# Fitting a nanobody to a MerR family regulator

The surface this nanobody covers is a largely helical patch of a MerR family transcriptional regulator from Chloroflexota, where nonpolar and charged side chains sit close together. All structures here are computed, and each effect comes from comparing predicted interfaces, with nothing measured.

Target sequence: MNNEHDRLTIQQVADTTGLSVHTLRYYERIGLIHPIGRAENTHRRYSLEDIGWINFLNKLRATGMSIQEMQVYAGLQRLGDETLPERLEMLKRLRHTVEERIAELQENLKIVNYKIDLYQKIVSEQTPPIAVP

Starting nanobody: QVQLQESGGGLVQPGGSLRLSCAASGFTPNIKFERWYRQAPGEEREFVAFIFQDLDYTNYADSVKGRFTISRDNGKNTLYLQMNSLKPEDTAVYFCVAKADSRYSSWGQGTQVTVSS

A model of the two together, with the target as the first chain:
């Protein structure tokens, strides 16, 4: 196994995950991530497992999980596999929230499509534009 | 070792309420993660609710959300489950579970809740 993958710098993690160094330090401060083996030179080091975890946190955040909820999830993760049922219920709640947002966006799209259809009829018939909302 | 004792179960009519208690004793420092589980006859244990005290966070199984409330009295070292609007499908033995460290979870003996007309 190549040990270089187990000793990534914070900048290398930022480049790979798309997060800023500032955000990674914030995540460490609030307990979302824990770097491996601080060397005597005080530089933080990260593993490939840390990259996978950070990418998962990015997905949770992008789907709308709050920072507090992410902290709970990370705390449960550190307690081991027996907390899988609790983590599952958190993900089910997130799924429900995402499904609600999708339905809302689909409803909004109907309104946009109605306006597009209206304006396409006006334009295609080459009549002077009529002021509409 | 954490020792857990549930109480407050019993027979109640549909729509009724019960409050379960779980007293923790013995060696109890740093209990921060506590849960309620239940098991109906012939079924697997099912998650009900959890509390994560450090972050003041609670969550519930879908089947009990809005009807049950998990809480804790740190002065009495006691976990509670307030169960309202009870249904026959809530009939089960209810267990409290506490985790003191990464190696061990302690389970209580359970308390029977029966919801029937």

Numbering runs sequentially along each chain, without an antibody scheme. Residues named from Gln68 through Arg93 belong to the target, and all others to the nanobody, whose binding loops are CDR1, CDR2 and CDR3. Each trial makes replacements in the parent, the best design up to that point.

## Trial 1

Is predicted binding worse with phenylalanine 50 to alanine, leucine 55 to asparagine and lysine 99 to arginine? Yes, far worse, and the variant has no reliable placement on the target.

In CDR2, the parent's Phe50 rests against target Val72, Leu76, Glu86 and Met90, and Leu55 against Gln71 and Val72. Arginine keeps the charge that pairs Lys99 with Glu82, so lost nonpolar contact is the likelier cause.

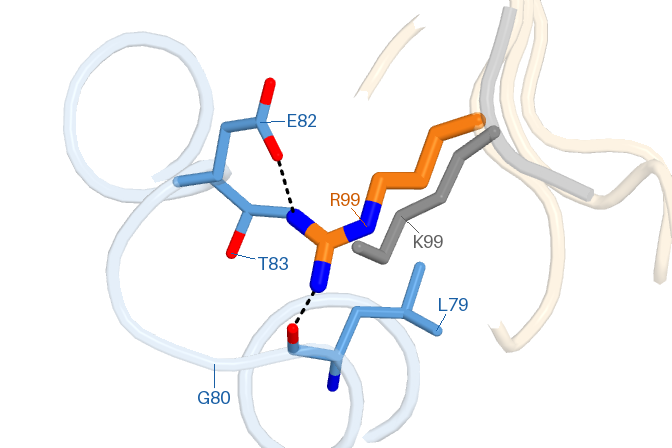
Lysine 99 to arginine near Leu79, Glu82 and Thr83, with the old side chain gray, the new one orange and target residues blue. Throughout, dashed lines are the polar contacts of just the one model drawn; the text goes by what most predictions agree on, which may be fewer bonds.

## Trial 2

How do arginine 35 to tyrosine, phenylalanine 50 to histidine and phenylalanine 52 to tyrosine affect predicted binding? It suffers greatly, and the docking becomes uncertain.

Arg35 in CDR1 forms salt bridges with target Glu82 and Glu86, which neutral tyrosine cannot do. Histidine also brings polarity to Phe50's largely oily surroundings. Either could mask the effect at position 52, which lies against Gly75 and Leu76.

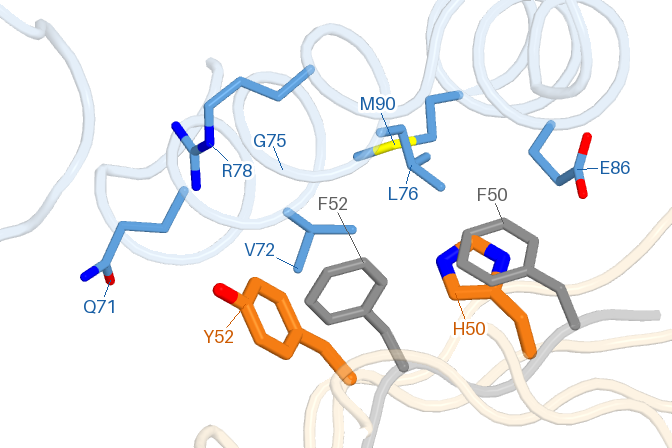
Phenylalanine 50 to histidine and phenylalanine 52 to tyrosine, with target Val72, Gly75, Leu76 and Met90.

## Trial 3

Does the nanobody retain less predicted affinity with phenylalanine 33 to lysine, aspartate 56 to tryptophan and serine 105 to histidine? Yes, much less, with no dependable structure for the complex.

Phe33 in CDR1 covers target Leu76 and Leu79, plausibly a poor place for a charge, and reaches Thr83 and Glu86. Bulkier residues also replace Asp56, which grazes Gln68, and CDR3's Ser105, which hydrogen-bonds to Glu82.

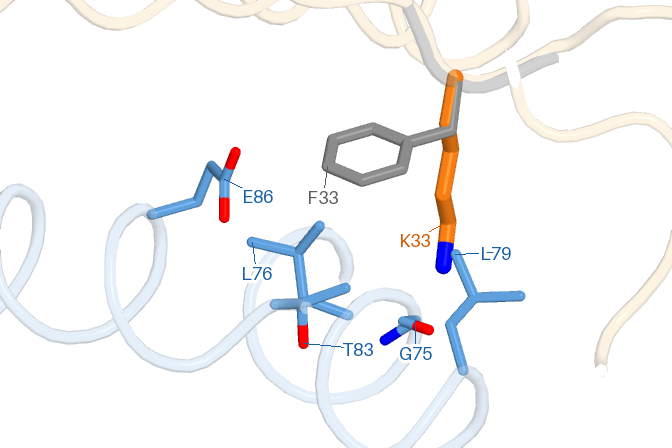
Phenylalanine 33 to lysine, overlaid on the parent's pose, with target Leu76, Leu79, Thr83 and Glu86.

## Trial 4

Would phenylalanine 33 to leucine, serine 102 to lysine and serine 105 to glycine make a better binder? Probably not; the prediction is far worse and the placement doubtful.

Leucine keeps position 33 nonpolar, and Ser102 has no lasting target contact to lose. Glycine, however, removes the hydroxyl that Ser105 offers Glu82 and may loosen CDR3.

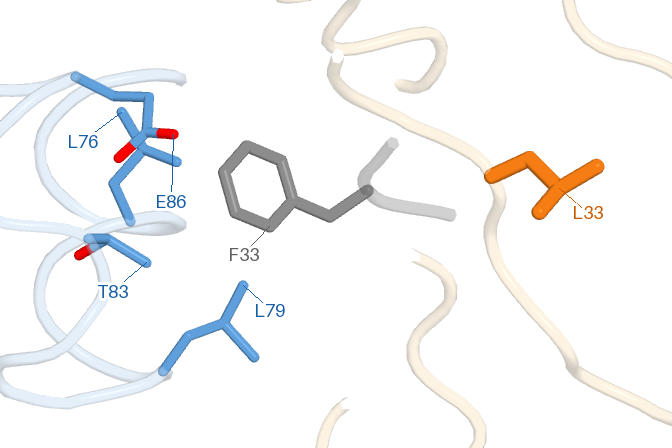
Phenylalanine 33 to leucine, overlaid on the parent's pose, with target Leu76, Leu79, Thr83 and Glu86.

## Trial 5

Is modelled binding worse with lysine 32 to serine, phenylalanine 33 to leucine and alanine 100 to valine? No, it is comparable, and the parent stays.

Leu33 keeps the contacts with target Leu76 and Leu79 but gives up Thr83 and Glu86, while framework Phe47 gains Pro85. Ser32 only brushes Leu79, and Val100 stays clear. Since leucine is tolerated here, trial 4's loss probably involves its CDR3 replacements.

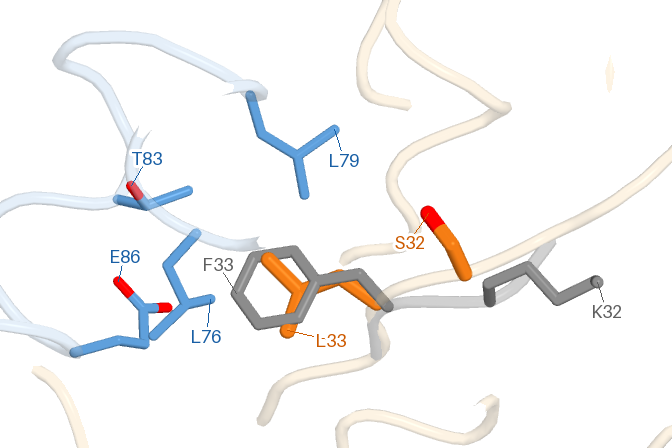
Phenylalanine 33 to leucine and lysine 32 to serine, with target Leu76, Leu79, Thr83 and Glu86.

## Trial 6

What do phenylalanine 33 to isoleucine, leucine 55 to phenylalanine and aspartate 56 to glutamate do to predicted binding? They weaken it, leaving the nanobody's position unresolved.

Each keeps its chemical class, so shape may matter. Isoleucine branches nearer the backbone than leucine and may fit target Leu76 and Leu79 less well, while a ring at 55 may crowd Gln71 and Val72.

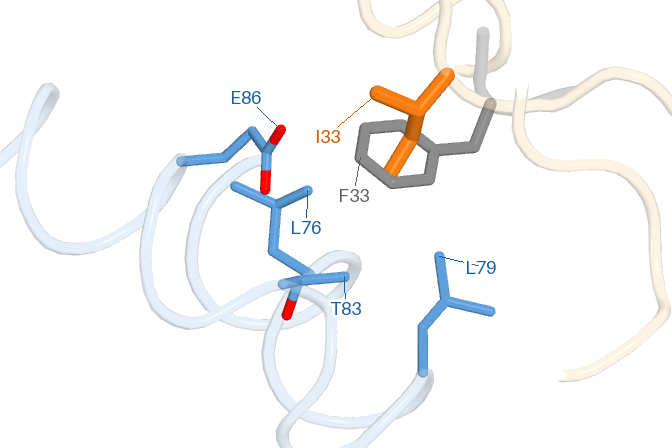
Phenylalanine 33 to isoleucine, with target Leu76, Leu79, Thr83 and Glu86.

## Trial 7

Is less affinity expected with leucine 55 to methionine, aspartate 56 to tyrosine and serine 102 to histidine? Yes, far less, and no trustworthy arrangement emerges.

Of the old residues, only Leu55 engages the target firmly, with its side chain on Gln71 and Val72 and its backbone hydrogen-bonded to Gln68. Methionine is similarly nonpolar, and the contacts do not explain so large a loss.

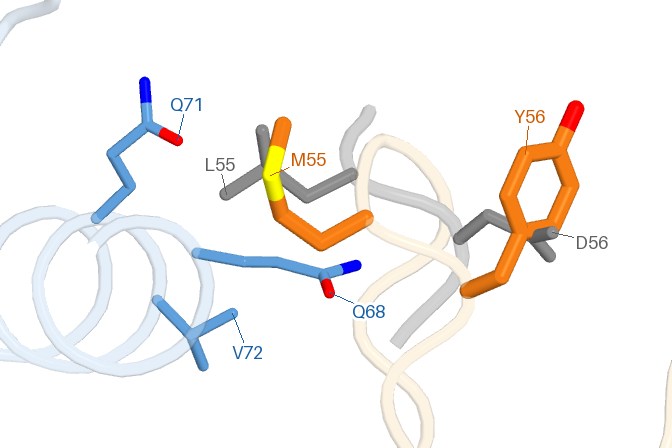
Leucine 55 to methionine and aspartate 56 to tyrosine, with target Gln68, Gln71 and Val72.

## Trial 8

Would phenylalanine 33 to histidine, tyrosine 57 to valine and serine 105 to lysine improve the binder? Probably not; it looks far worse in the model, which cannot place it with confidence.

Tyr57 in CDR2 spans target Glu69, Val72 and Met90, probably beyond valine's reach. Histidine puts a polar ring by the target's leucines. Lysine could in principle pair with Glu82, but does not rescue the combination.

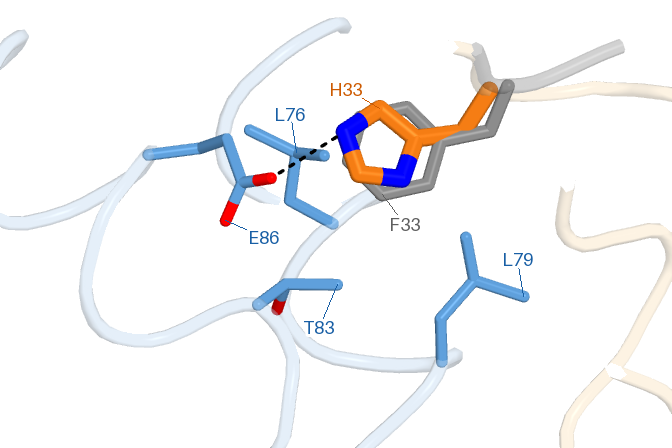
Phenylalanine 33 to histidine, with target Leu76, Leu79, Thr83 and Glu86.

## Trial 9

Is predicted binding worse with arginine 35 to lysine, asparagine 59 to aspartate and serine 105 to arginine? Yes, by a wide margin, and the binding geometry is unclear.

Lysine keeps the charge but lacks arginine's broad, forked tip, which may be needed to bridge target Glu82 and Glu86. Asn59 lightly touches Glu89, Met90 and Arg93, so aspartate could meet repulsion as well as attraction. Ser105's hydroxyl is also gone.

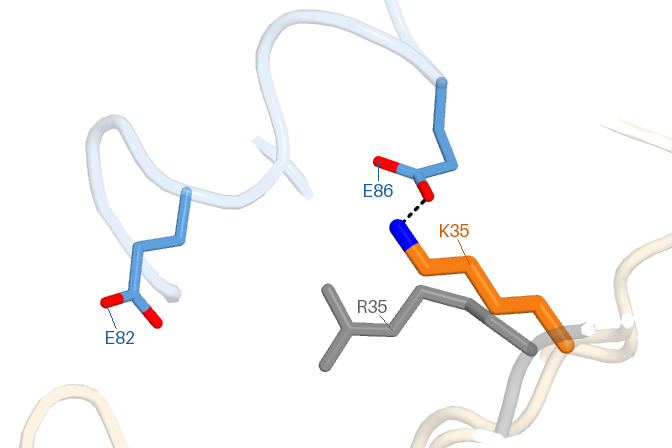
Arginine 35 to lysine, with target Glu82 and Glu86.

## Trial 10

How does computed binding respond to phenylalanine 33 to aspartate, phenylalanine 50 to tyrosine and tyrosine 57 to glycine? It falls sharply, with no convincing fit.

Aspartate would put a negative charge near target Glu86 and the leucines. Tyrosine adds a hydroxyl to the Phe50 site, and glycine removes the ring covering Val72 and Met90. Any of these could be responsible.

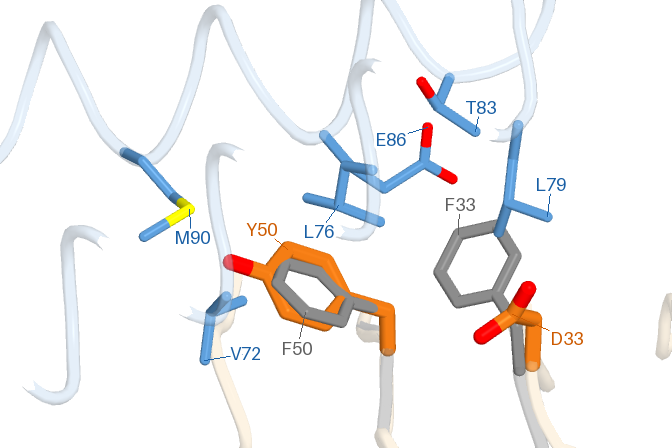
Phenylalanine 50 to tyrosine and phenylalanine 33 to aspartate, overlaid on the parent's pose, with target Val72, Leu76, Leu79 and Glu86.

## Trial 11

Does less predicted affinity remain after phenylalanine 50 to asparagine, tyrosine 57 to histidine and asparagine 59 to tyrosine? Yes, much less, and the orientation is uncertain.

Phe50 and Tyr57 share target Val72 and Met90. Smaller, more polar residues probably cover that patch poorly, and a new ring at 59 does not make up the difference.

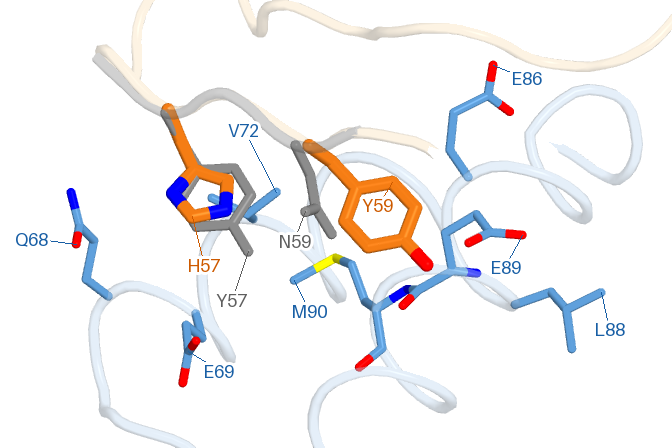
Asparagine 59 to tyrosine and tyrosine 57 to histidine, overlaid on the parent's pose, with target Glu69, Val72, Glu89 and Met90.

## Trial 12

Would phenylalanine 52 to tyrosine, aspartate 101 to asparagine and serine 102 to proline make a better binder? Probably, yes. Predicted binding improves, and this variant becomes the parent.

Tyr52 keeps target Gly75 and Leu76 and adds Val72; glycine, having no side chain, leaves room for a ring. In CDR3, Asn101 now brushes Leu79, and Pro102 brushes Arg78 and Leu79. Removing a negative charge near an acidic surface and stiffening the loop may also help, though the contributions cannot be separated.

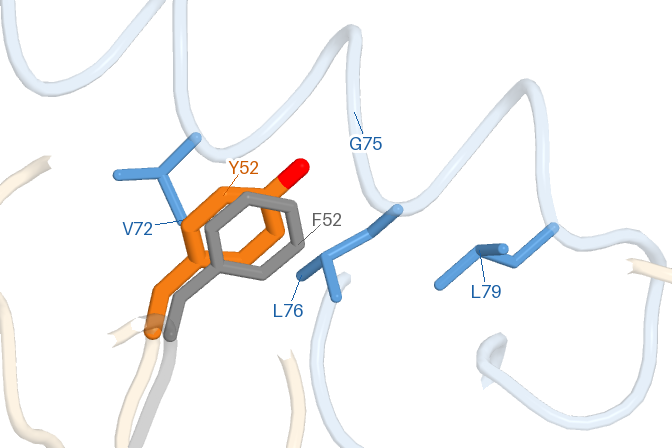
Phenylalanine 52 to tyrosine, with target Val72, Gly75, Leu76 and Leu79.

## Trial 13

Is modelled binding worse with tyrosine 52 to asparagine, tyrosine 57 to lysine and serine 105 to lysine? Yes, far worse, with no secure docking.

Both parent tyrosines touch target Val72, and Tyr57 now also hydrogen-bonds to Arg93. Losing the rings probably uncovers the nonpolar patch, and Lys57 could repel Arg93.

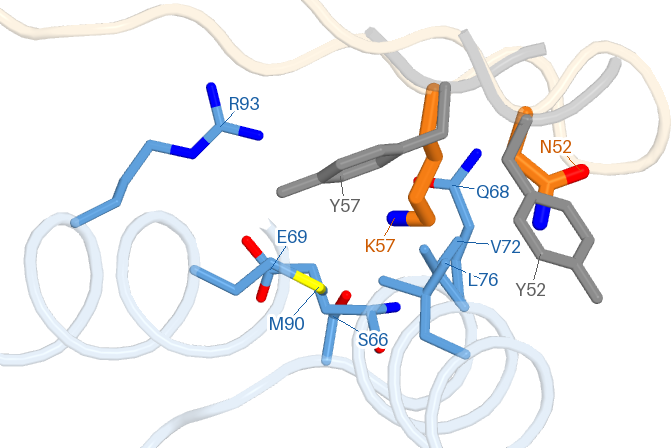
Tyrosine 57 to lysine and tyrosine 52 to asparagine, overlaid on the parent's pose, with target Glu69, Val72, Leu76 and Arg93.

## Trial 14

What is the predicted effect of phenylalanine 33 to leucine, glutamate 34 to tyrosine and glutamine 53 to valine? Binding improves, and these replacements join those from trial 12 in the new parent.

Leu33 again touches only target Leu76 and Leu79. Arg35 gains a hydrogen bond to Glu82's backbone and Lys99 reaches Thr83, while framework Tyr37 loses its bond to Glu86. Neither Tyr34 nor Val53 makes lasting target contact, so any benefit from them is probably indirect, perhaps through loop shape or reduced negative charge.

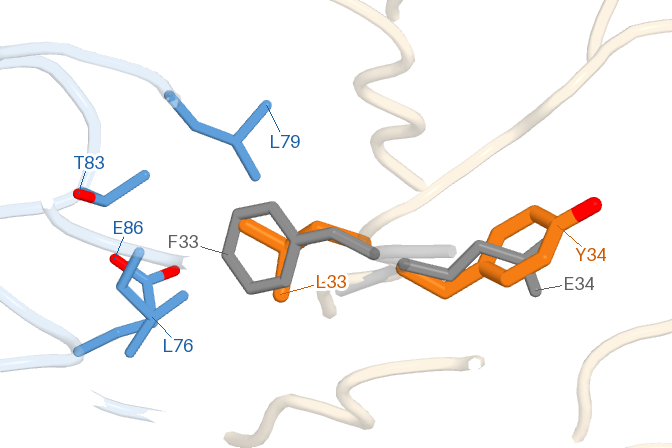
Phenylalanine 33 to leucine and glutamate 34 to tyrosine, with target Leu76, Leu79, Thr83 and Glu86.

## Trial 15

Is less affinity expected with phenylalanine 50 to leucine, leucine 55 to valine and serine 105 to glycine? Yes, far less.

Leu50 keeps target Glu86 but loses Leu76 and Met90. Val55 leaves Gln71 and Val72 for Gln68, with a backbone hydrogen bond there, and Gly105 lets go of Glu82. Lys99 settles against Glu82, but Arg35 loses its bond to that residue's backbone and Phe47 slips off Pro85 and Glu86. The smaller side chains seem unable to fill the interface.

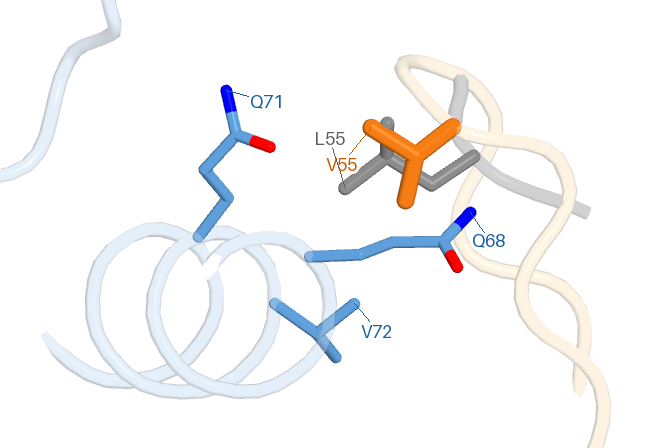
Leucine 55 to valine, with target Gln68, Gln71 and Val72.

## Trial 16

Would arginine 35 to tyrosine, tyrosine 104 to asparagine and serine 105 to arginine improve the binder? Probably not; the prediction is far worse and yields no credible placement.

All three old residues meet target Glu82, Tyr104 only faintly. An arginine at 105 apparently cannot stand in for Arg35, suggesting that the position of the charge matters.

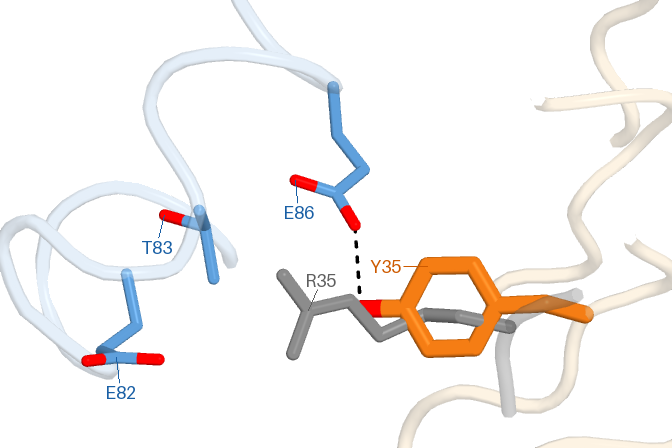
Arginine 35 to tyrosine, with target Glu82, Thr83 and Glu86.

## Trial 17

Is predicted binding worse with threonine 28 to isoleucine, tyrosine 52 to phenylalanine and valine 53 to phenylalanine? Yes, worse.

Phe52 keeps the parent's contacts with target Val72 and Gly75 and adds Leu76, while positions 28 and 53 stay off the target. The contacts do not account for the decline, which could reflect the missing hydroxyl or altered loop shape.

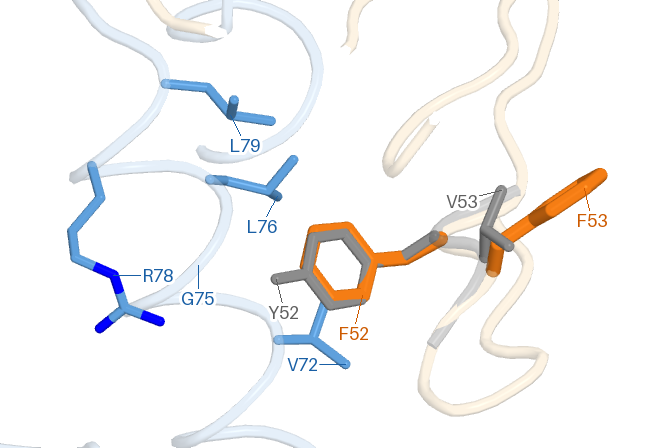
Tyrosine 52 to phenylalanine and valine 53 to phenylalanine, with target Val72, Gly75 and Leu76.

## Trial 18

How do lysine 32 to glycine, asparagine 59 to valine and tyrosine 104 to tryptophan affect computed binding? It suffers, and the parent stays.

In this parent, Asn59 hydrogen-bonds to target Arg93 and Glu89's backbone. Valine still touches Arg93 but forms neither bond, a plausible cost. Gly32 only skims Leu79, where Lys32 rested, and Trp104 loses touch with Glu82. Leu33 shifts from Leu79 toward Thr83 and Glu86, and Phe47 leaves Pro85 and Glu86.

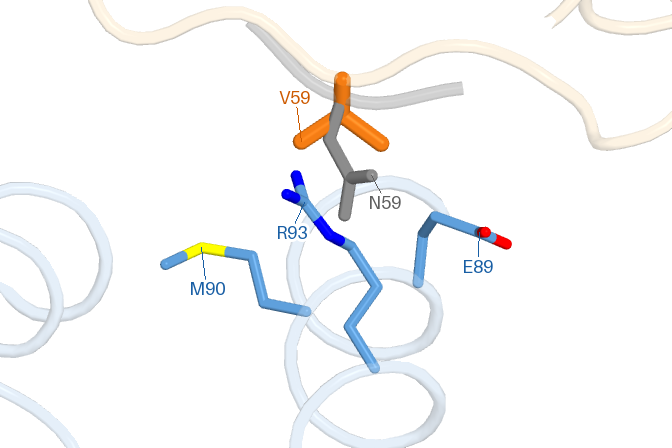
Asparagine 59 to valine, with target Glu89, Met90 and Arg93.

## What this target wants from a binder

The best design comes from trial 14 and carries Leu33, Tyr34, Tyr52, Val53, Asn101 and Pro102. It is predicted to bind far better than the starting nanobody, with moderate confidence in the modelled interface.

Final nanobody: QVQLQESGGGLVQPGGSLRLSCAASGFTPNIKLYRWYRQAPGEEREFVAFIYVDLDYTNYADSVKGRFTISRDNGKNTLYLQMNSLKPEDTAVYFCVAKANPRYSSWGQGTQVTVSS

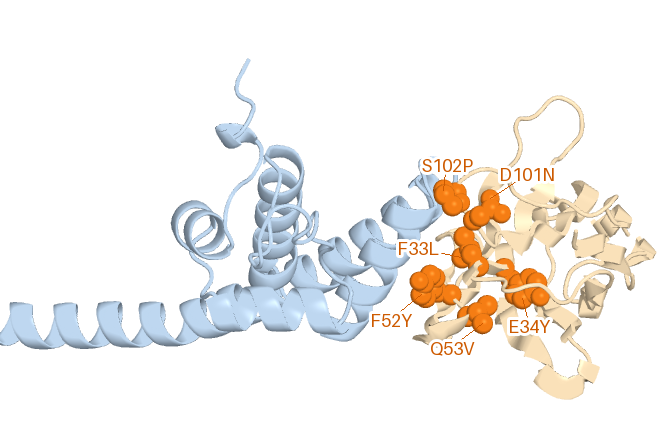
The final complex, with the target pale blue, the nanobody pale orange and side chains that differ from the start as orange spheres.

Because replacements came in groups, preferences at single positions are inferences. The predictions favor nonpolar cover over target Val72, Gly75, Leu76, Leu79 and Met90: leucine or phenylalanine at nanobody position 33, leucine at 55, and aromatic rings at 50, 52 and 57. Lys32 and Pro102 add contact with Leu79, and Phe47 covers Pro85, Glu86 and Glu89.

Around this core, they favor Arg35 bridging Glu82 and Glu86, with Lys99 and the small hydroxyl side chain of Ser105 also holding Glu82. At the Arg93 edge, they favor hydrogen bonds from Tyr57, Asn59 and the backbone of Thr58.

The predictions argue against shrinking the CDR2 rings, placing charged or strongly polar residues on the nonpolar patch, and replacing Arg35, Leu55 or Ser105, even with similar residues.